The target is thioredoxin from Verrucomicrobiota.

Target sequence: MNESTASVKHIAQGEFPVEVTQAAGPSAVDFYATWCGPCRVLSPMLDKLAEPLAGKIKFFKVNVDESPALAQNFQIQAIPTVLLFKDGKLVDRITGLPAEADLKARLEALAAGK

Starting antibody Fv, with VH and VL each numbered sequentially: VH: EVQLVQSGAEVKKPGESLNISCKASGYTSTNDWSAWVRQLPGKGLEWMGIIDLQLSEARYSPSFQGQVTISADKSISTAYLQWRSLKASDSAVYYCARFFHTPVFRVLWGRGTLVTVSS VL: QSVLTQPPSVSGAPGQRVTISCAGSSSIIGDEVSVYWYQQLPGTAPKLLIYGNKRRASGVPDRFSGSKSGTSASLAITGLQAEDEADYYCQSIDWDDDIELVFGTGTKVTVL

The predicted pose of the binder on its target:
């Protein structure tokens, strides 16, 4: 679970500025833990949705046990939580396990510049 | 302060139906999962099933599949355990356990519902 | 039915260390399976001690610790105290595909 997939890259505290908050363009960041049941349901859903959006959105995952300060800084109060960024700025927050259609629509909106 | 409130003790006869409940009060949360656990007199804990309150999707242990129905009403943060036809062997304490998936994992347990089924 | 086996009882004097084992097949306590530990005081509901194999729940003193290796998990209690006299249950949860959640057989801890 901590390992990157083909479409979703695992990052930690030190990588987050370069990869997300200092980067141009849209990104989606999945905050999770390996013991979190709903997180294990979201992970394959996100991998599936990320594949057709490769090159349009950068996808990352952050383990909250490994990077607790990141979770605190973004006020993560439930996991999973997916944060959507545009040009380093937080633009959307998806808390809990969403329906797949809802997650897809919000990711597509992010890719389209909304 | 968060509390799980289970419905009160029940005295029933074999063949009767029963619906018991477990409500979380004092908070709102997303992504809550609720499990039902049976404890027979003098015995250990037995998992019966679990439900995702957000999606209302229940899963059952093989021993309880088809024996009970688990449901939820997310608008009032309540999970239910239902029997169509009770047996004397169903006499037990029934606990709900509510799993809260926060960065620090939490499980709250209800105080239990005593069900007595006697002929 | 799947079984997680625990010793029926363990005992120790105040201040000593006790351990409780929890073992089963790889299908119920294998590599991808999370282990949880609960304390149940007489006449009360269970209380979470350990989640995710080794992480202490909020408010649980550091004299309680969990570990997992292969198909076996262990709860250790150091500095044993009178109030630790209770029943202890391990629980495995496999969140992948078909959720499988299994309780251990239970261990009574006696403080001598």

Every structure here is a prediction, and every binding outcome is inferred from those structures, with nothing measured.

Against the starting design, our first reference, VH N31I with VL E32W likely loses on binding. In the reference, VH N31 in CDR-H1 rests on target P38 and G96 and hydrogen-bonds to the I79 backbone, while VL E32 in CDR-L1 forms a salt bridge with target R40. The variant cannot be placed reliably. Losing these polar interactions is a plausible cause, but the two substitutions cannot be judged separately.

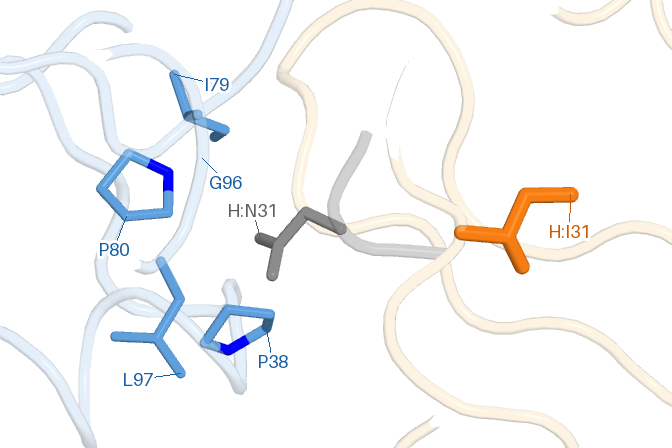
VH N31I laid onto the earlier pose near target P38, I79 and G96, with the old side chain gray, the new one orange and target residues blue. Only one of the repeated predictions is pictured each time, with dashes for its possible hydrogen bonds; a bond that most other predictions lack is treated as absent in the text.

The predicted affinity of the VH P103L with VL R55N variant comes out behind the reference. VH P103 in CDR-H3 lies against target I76 and Q77, and VL R55 in CDR-L2 contacts target W35 and pairs with D65. No trustworthy pose emerges for the variant. Leucine relaxes proline's backbone restraint and asparagine cannot make a salt bridge, so either could be responsible.

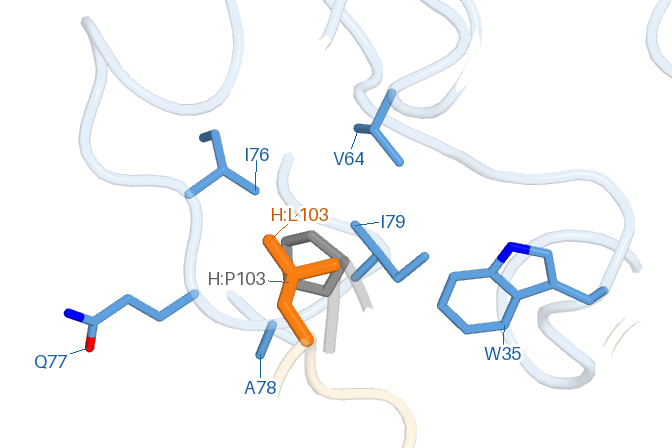
VH P103L with target W35, I76, Q77 and I79.

With VL W95F, predicted binding is greatly enhanced, and this variant becomes the reference. The CDR-L3 tryptophan meets G37 and R40 on a target helix; phenylalanine keeps both and reaches V41. VH W33 also gains target G37 and V41, and VH L55 gains L97. The smaller ring probably lets both chains settle closer to the helix.

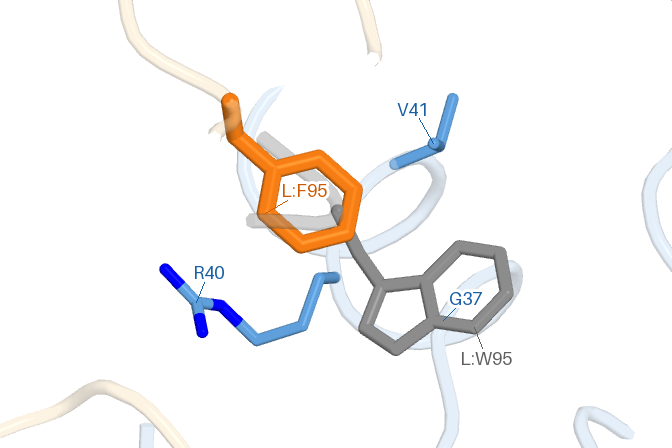
VL W95F with target G37, R40 and V41, the old binder laid onto the new pose.

When VL S34L is introduced, modelled binding is severely weakened. This CDR-L1 serine hydrogen-bonds to the backbone of target T34 and sits against W35. With leucine, the model finds no dependable placement. A small hydroxyl side chain can approach a backbone closely, whereas leucine likely crowds the site and offers no replacement bond.

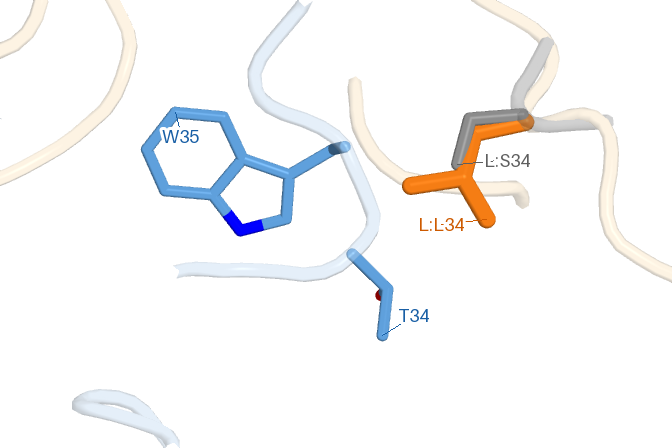
VL S34L laid onto the earlier pose beside target T34 and W35.

For VH H101F/F105P, predicted affinity improves over the reference, and both CDR-H3 substitutions are carried forward. VH H101 contacts target C36, P38 and I79. Phenylalanine covers the stretch from W35 through P38 and keeps the backbone-to-backbone hydrogen bond with I79. At VH 105, proline contacts target W35, as phenylalanine did. VL S34 gains a hydrogen bond to target T34, while VH W33 loses V41 and VH L55 loses A99. A nonpolar ring at 101 and a stiffer loop could both help, and this variant cannot divide the credit.

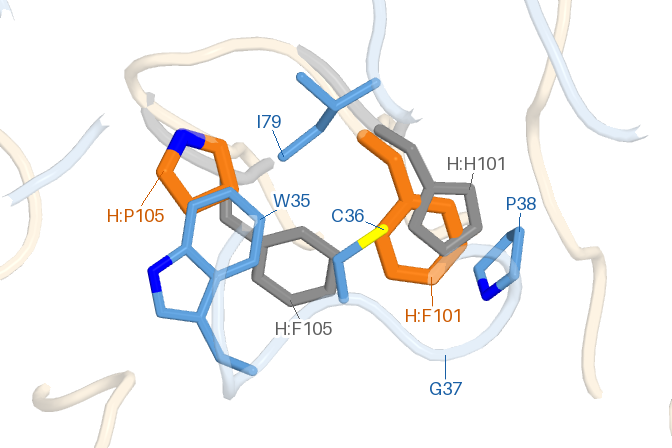
VH H101F/F105P with target W35, C36, G37, P38 and I79.

Binding after VL G52M is predicted to fall sharply. The CDR-L2 glycine only grazes target W35, and methionine presses against it. Yet VL S34 loses its hydrogen bond to target T34, VL Y36 loses its bond to the W35 backbone, and VH P103 leaves I76. New contacts with target P98 and V41 do not compensate. The added bulk seems to push the target loop away from its polar partners.

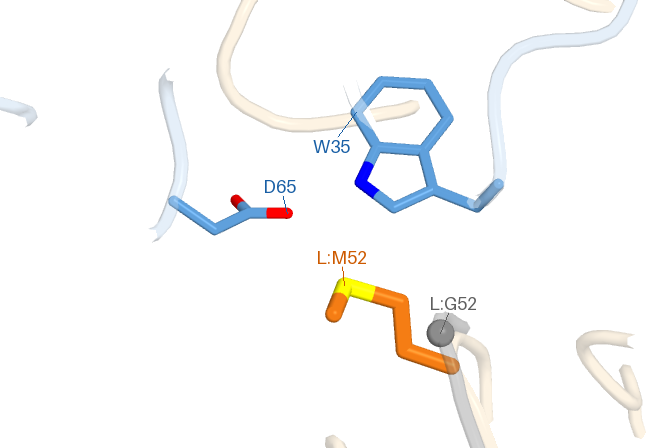
VL G52M with target W35 and D65.

Against the reference, VL V33N/I93F likely ties on binding and is not kept. VL 33 trades a faint contact with target R40 for one with T34, and VL 93 similarly moves from G37 to W35. VH W33 regains target V41, while VH Q54 loses a hydrogen bond to the L97 backbone. Both substituted positions appear marginal to the interface.

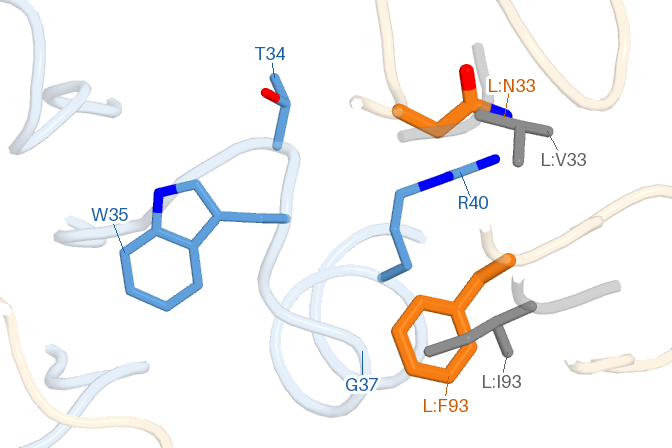
VL V33N/I93F with target T34, W35, G37 and R40.

The computed affinity of VH N31R/W33F comes out far behind. Arginine at 31 lies on target L97, giving up asparagine's I79 hydrogen bond and G96 contact. Phenylalanine at 33 keeps target P38 but loses G37. VH Q54 and L55 also let go of target L97, and VH F101 of G37. The long arginine, the smaller ring or both may unseat this side of VH.

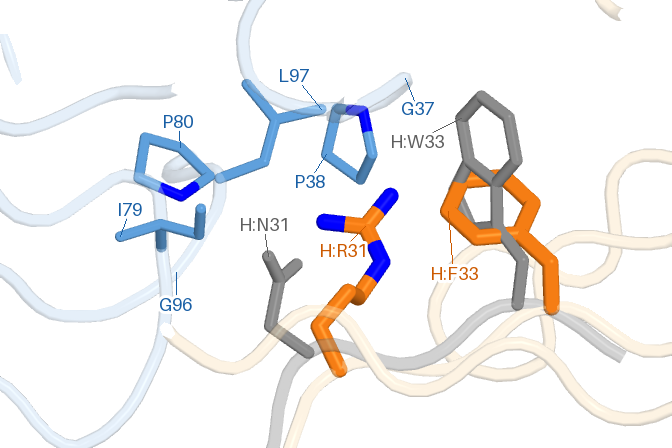
VH N31R/W33F with target G37, P38, I79, G96 and L97.

With VL I93F alone, predicted binding is preserved, and the reference stands. Isoleucine brushes target G37, and phenylalanine brushes both G37 and W35. VH W33 and VL I99 pick up target V41, while VH Q54 again loses its L97 bond. This CDR-L3 position apparently has room for a ring but gains nothing from it.

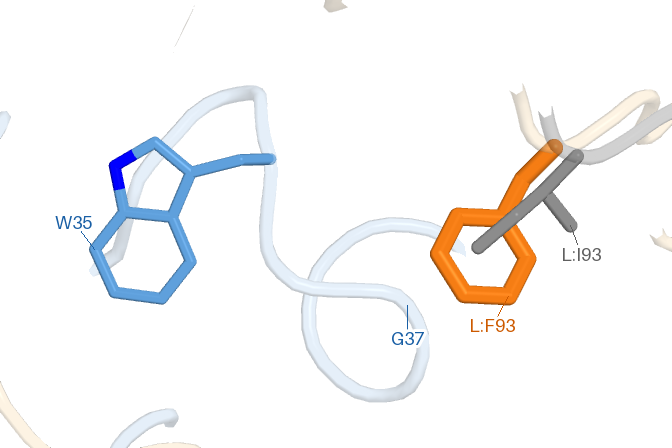
VL I93F with target W35 and G37.

When VH P105L is introduced, modelled binding is much weaker. Proline rests on target W35, but leucine holds no lasting contact, and the antibody adopts a different pose. Both residues are nonpolar, so the likely difference is shape: proline's compact ring restrains the backbone and may hold this version of CDR-H3 in place.

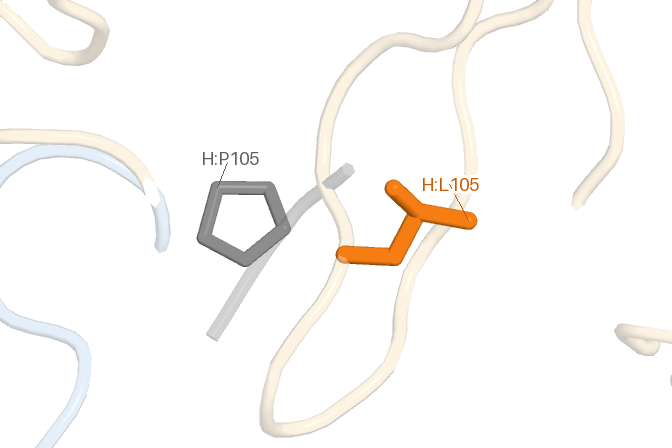
VH P105L, with the old binder laid onto the new pose and no target residue close enough to draw.

For VL D31E, predicted affinity is retained, with no change of reference. The CDR-L1 aspartate only skims target M1, and glutamate makes no persistent contact. Lengthening an acid that has so little to do with the target seems to cost nothing.

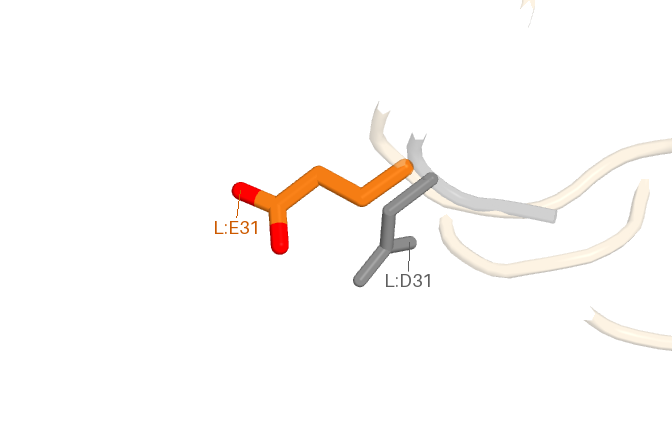
VL D31E, with no target residue close enough to draw.

Binding after VL D31Y is also predicted to be unchanged, and aspartate stays. Tyrosine exchanges the fleeting contact with target M1 for one with E3. Since a neutral ring serves as well as either acid, the position probably lies outside the working interface.

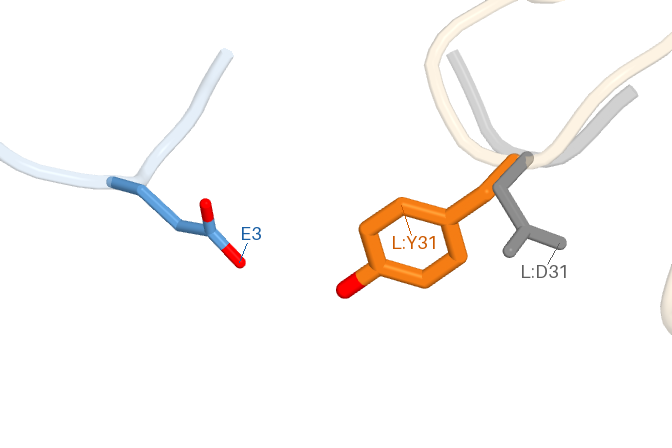
VL D31Y with target E3.

Against the reference, VH L55I likely ties on binding and is not adopted. The CDR-H2 leucine sits against target L97, which isoleucine only just reaches. That looser fit has no clear cost, suggesting that this hydrophobic edge tolerates a change in branching.

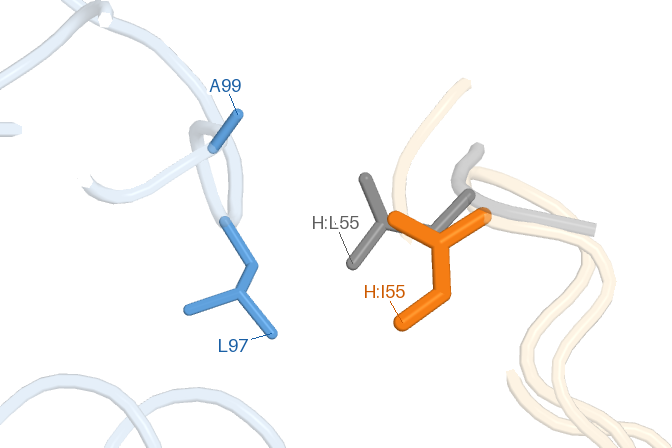
VH L55I with target L97 and A99.

The predicted affinity of VL Y51I/G52S comes out far behind the reference. The framework tyrosine lies against target W35, whereas isoleucine makes no stable contact. Serine at 52 now contacts W35 more fully than glycine did. As with G52M, VL S34 loses its T34 hydrogen bond and VH P103 loses I76; VL R55 also loosens against target D65. Gains at target V41 do not make up for this. The shared losses suggest crowding at 52, though removing the aromatic ring may matter too.

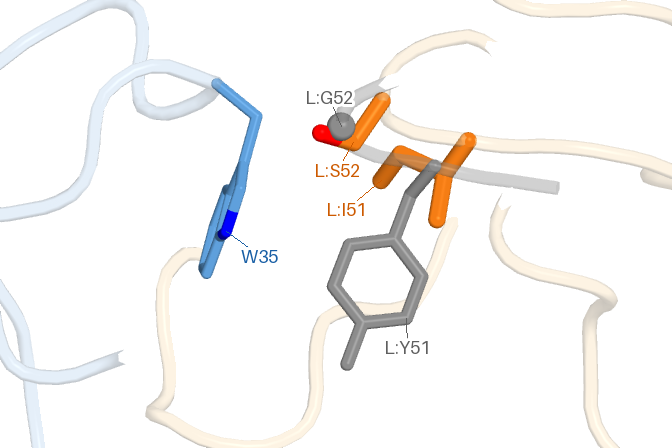
VL Y51I/G52S with target W35.

With VH T30V/F101L, predicted binding is strongly diminished. VH T30 has no regular target contact, while VH F101 spans target W35 through P38 and bonds to I79 through its backbone. The variant yields no reliable complex. Leucine lacks the flat ring that both histidine and phenylalanine offer, making 101 the likelier cause, although T30V is not excluded.

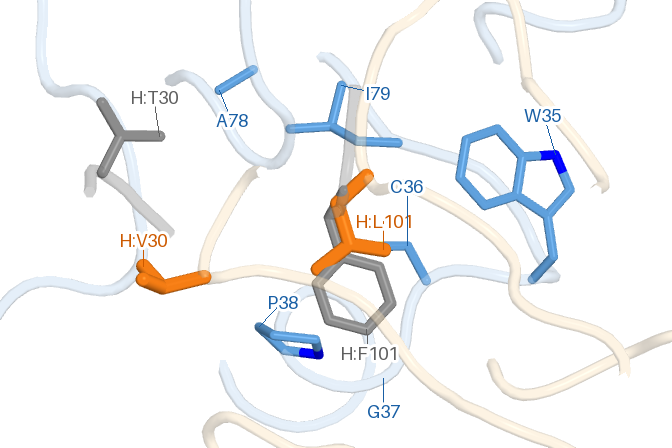
VH T30V/F101L with target W35 through P38, A78 and I79.

When VH P105F and VL I28N are introduced, modelled binding is greatly weakened. Phenylalanine keeps proline's contact with target W35 and adds D65, but in a different pose. VL 28 has no sustained contact before or after. The starting design accommodated F105 alongside VH H101, so the ring may fit poorly beside F101, or I28N may disturb CDR-L1 from within.

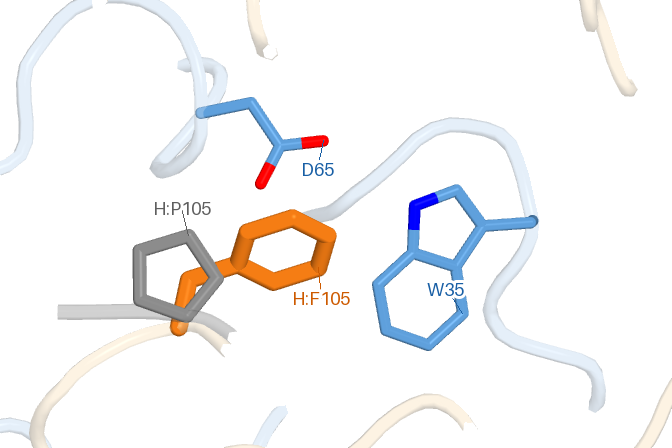
VH P105F with target W35 and D65, the old binder laid onto the new pose.

For VH W33Y/P105V, predicted affinity falls far below the reference. Tryptophan at 33 covers target G37 and P38; tyrosine instead meets W35, C36 and G37 and hydrogen-bonds to the G37 backbone. Valine at 105 loses proline's hold on target W35, and the pose changes. This resembles P105L, so losing proline could suffice, leaving tyrosine's own effect unknown.

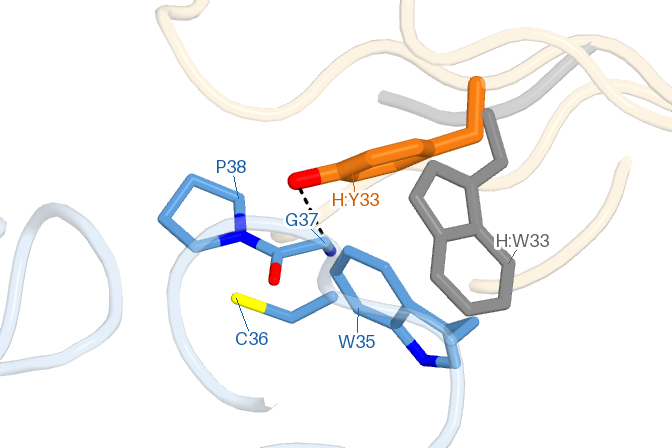
VH W33Y with target W35 through P38, the old binder laid onto the new pose.

The best design overall carries VH H101F/F105P and VL W95F. It is predicted to bind far better than the start, with a confidently modelled interface.

Final sequence: VH: EVQLVQSGAEVKKPGESLNISCKASGYTSTNDWSAWVRQLPGKGLEWMGIIDLQLSEARYSPSFQGQVTISADKSISTAYLQWRSLKASDSAVYYCARFFFTPVPRVLWGRGTLVTVSS VL: QSVLTQPPSVSGAPGQRVTISCAGSSSIIGDEVSVYWYQQLPGTAPKLLIYGNKRRASGVPDRFSGSKSGTSASLAITGLQAEDEADYYCQSIDFDDDIELVFGTGTKVTVL

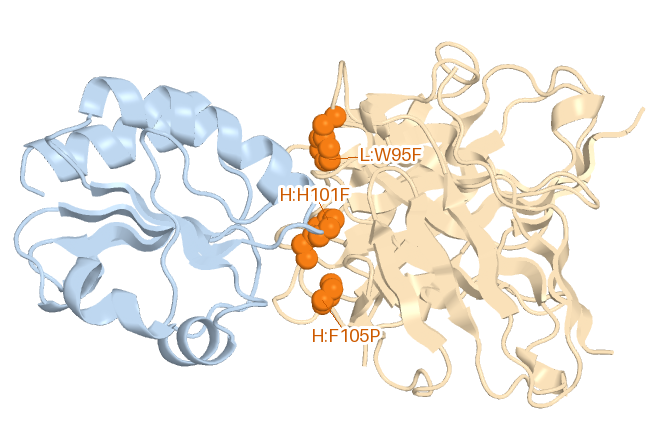
The final complex, with the target pale blue, the binder pale orange and side chains that differ from the start as orange spheres.

The predictions favor a close fit around target W35 through R40. Over the start of that helix, they favor aromatic side chains: phenylalanine at VH 101, tryptophan at VH 33, and phenylalanine in preference to tryptophan at VL 95. Around target W35, they favor proline at VH 105, a small hydrogen-bonding serine at VL 34 and glycine at VL 52, with the tyrosines at VL 36 and 51 retained.

The favored design also keeps hydrogen bonds from VH N31 and the F101 backbone to target I79, VH P103 against I76 and Q77, and the salt bridge from VL R55 to D65, although none is tested in isolation. VL 31, 33 and 93 and VH 55 tolerate the substitutions tried. The predictions argue against adding bulk at VL 34 or 52, replacing VH P105 in the final loop, and trading hydrogen bonds to the target's loops for extra hydrophobic contact.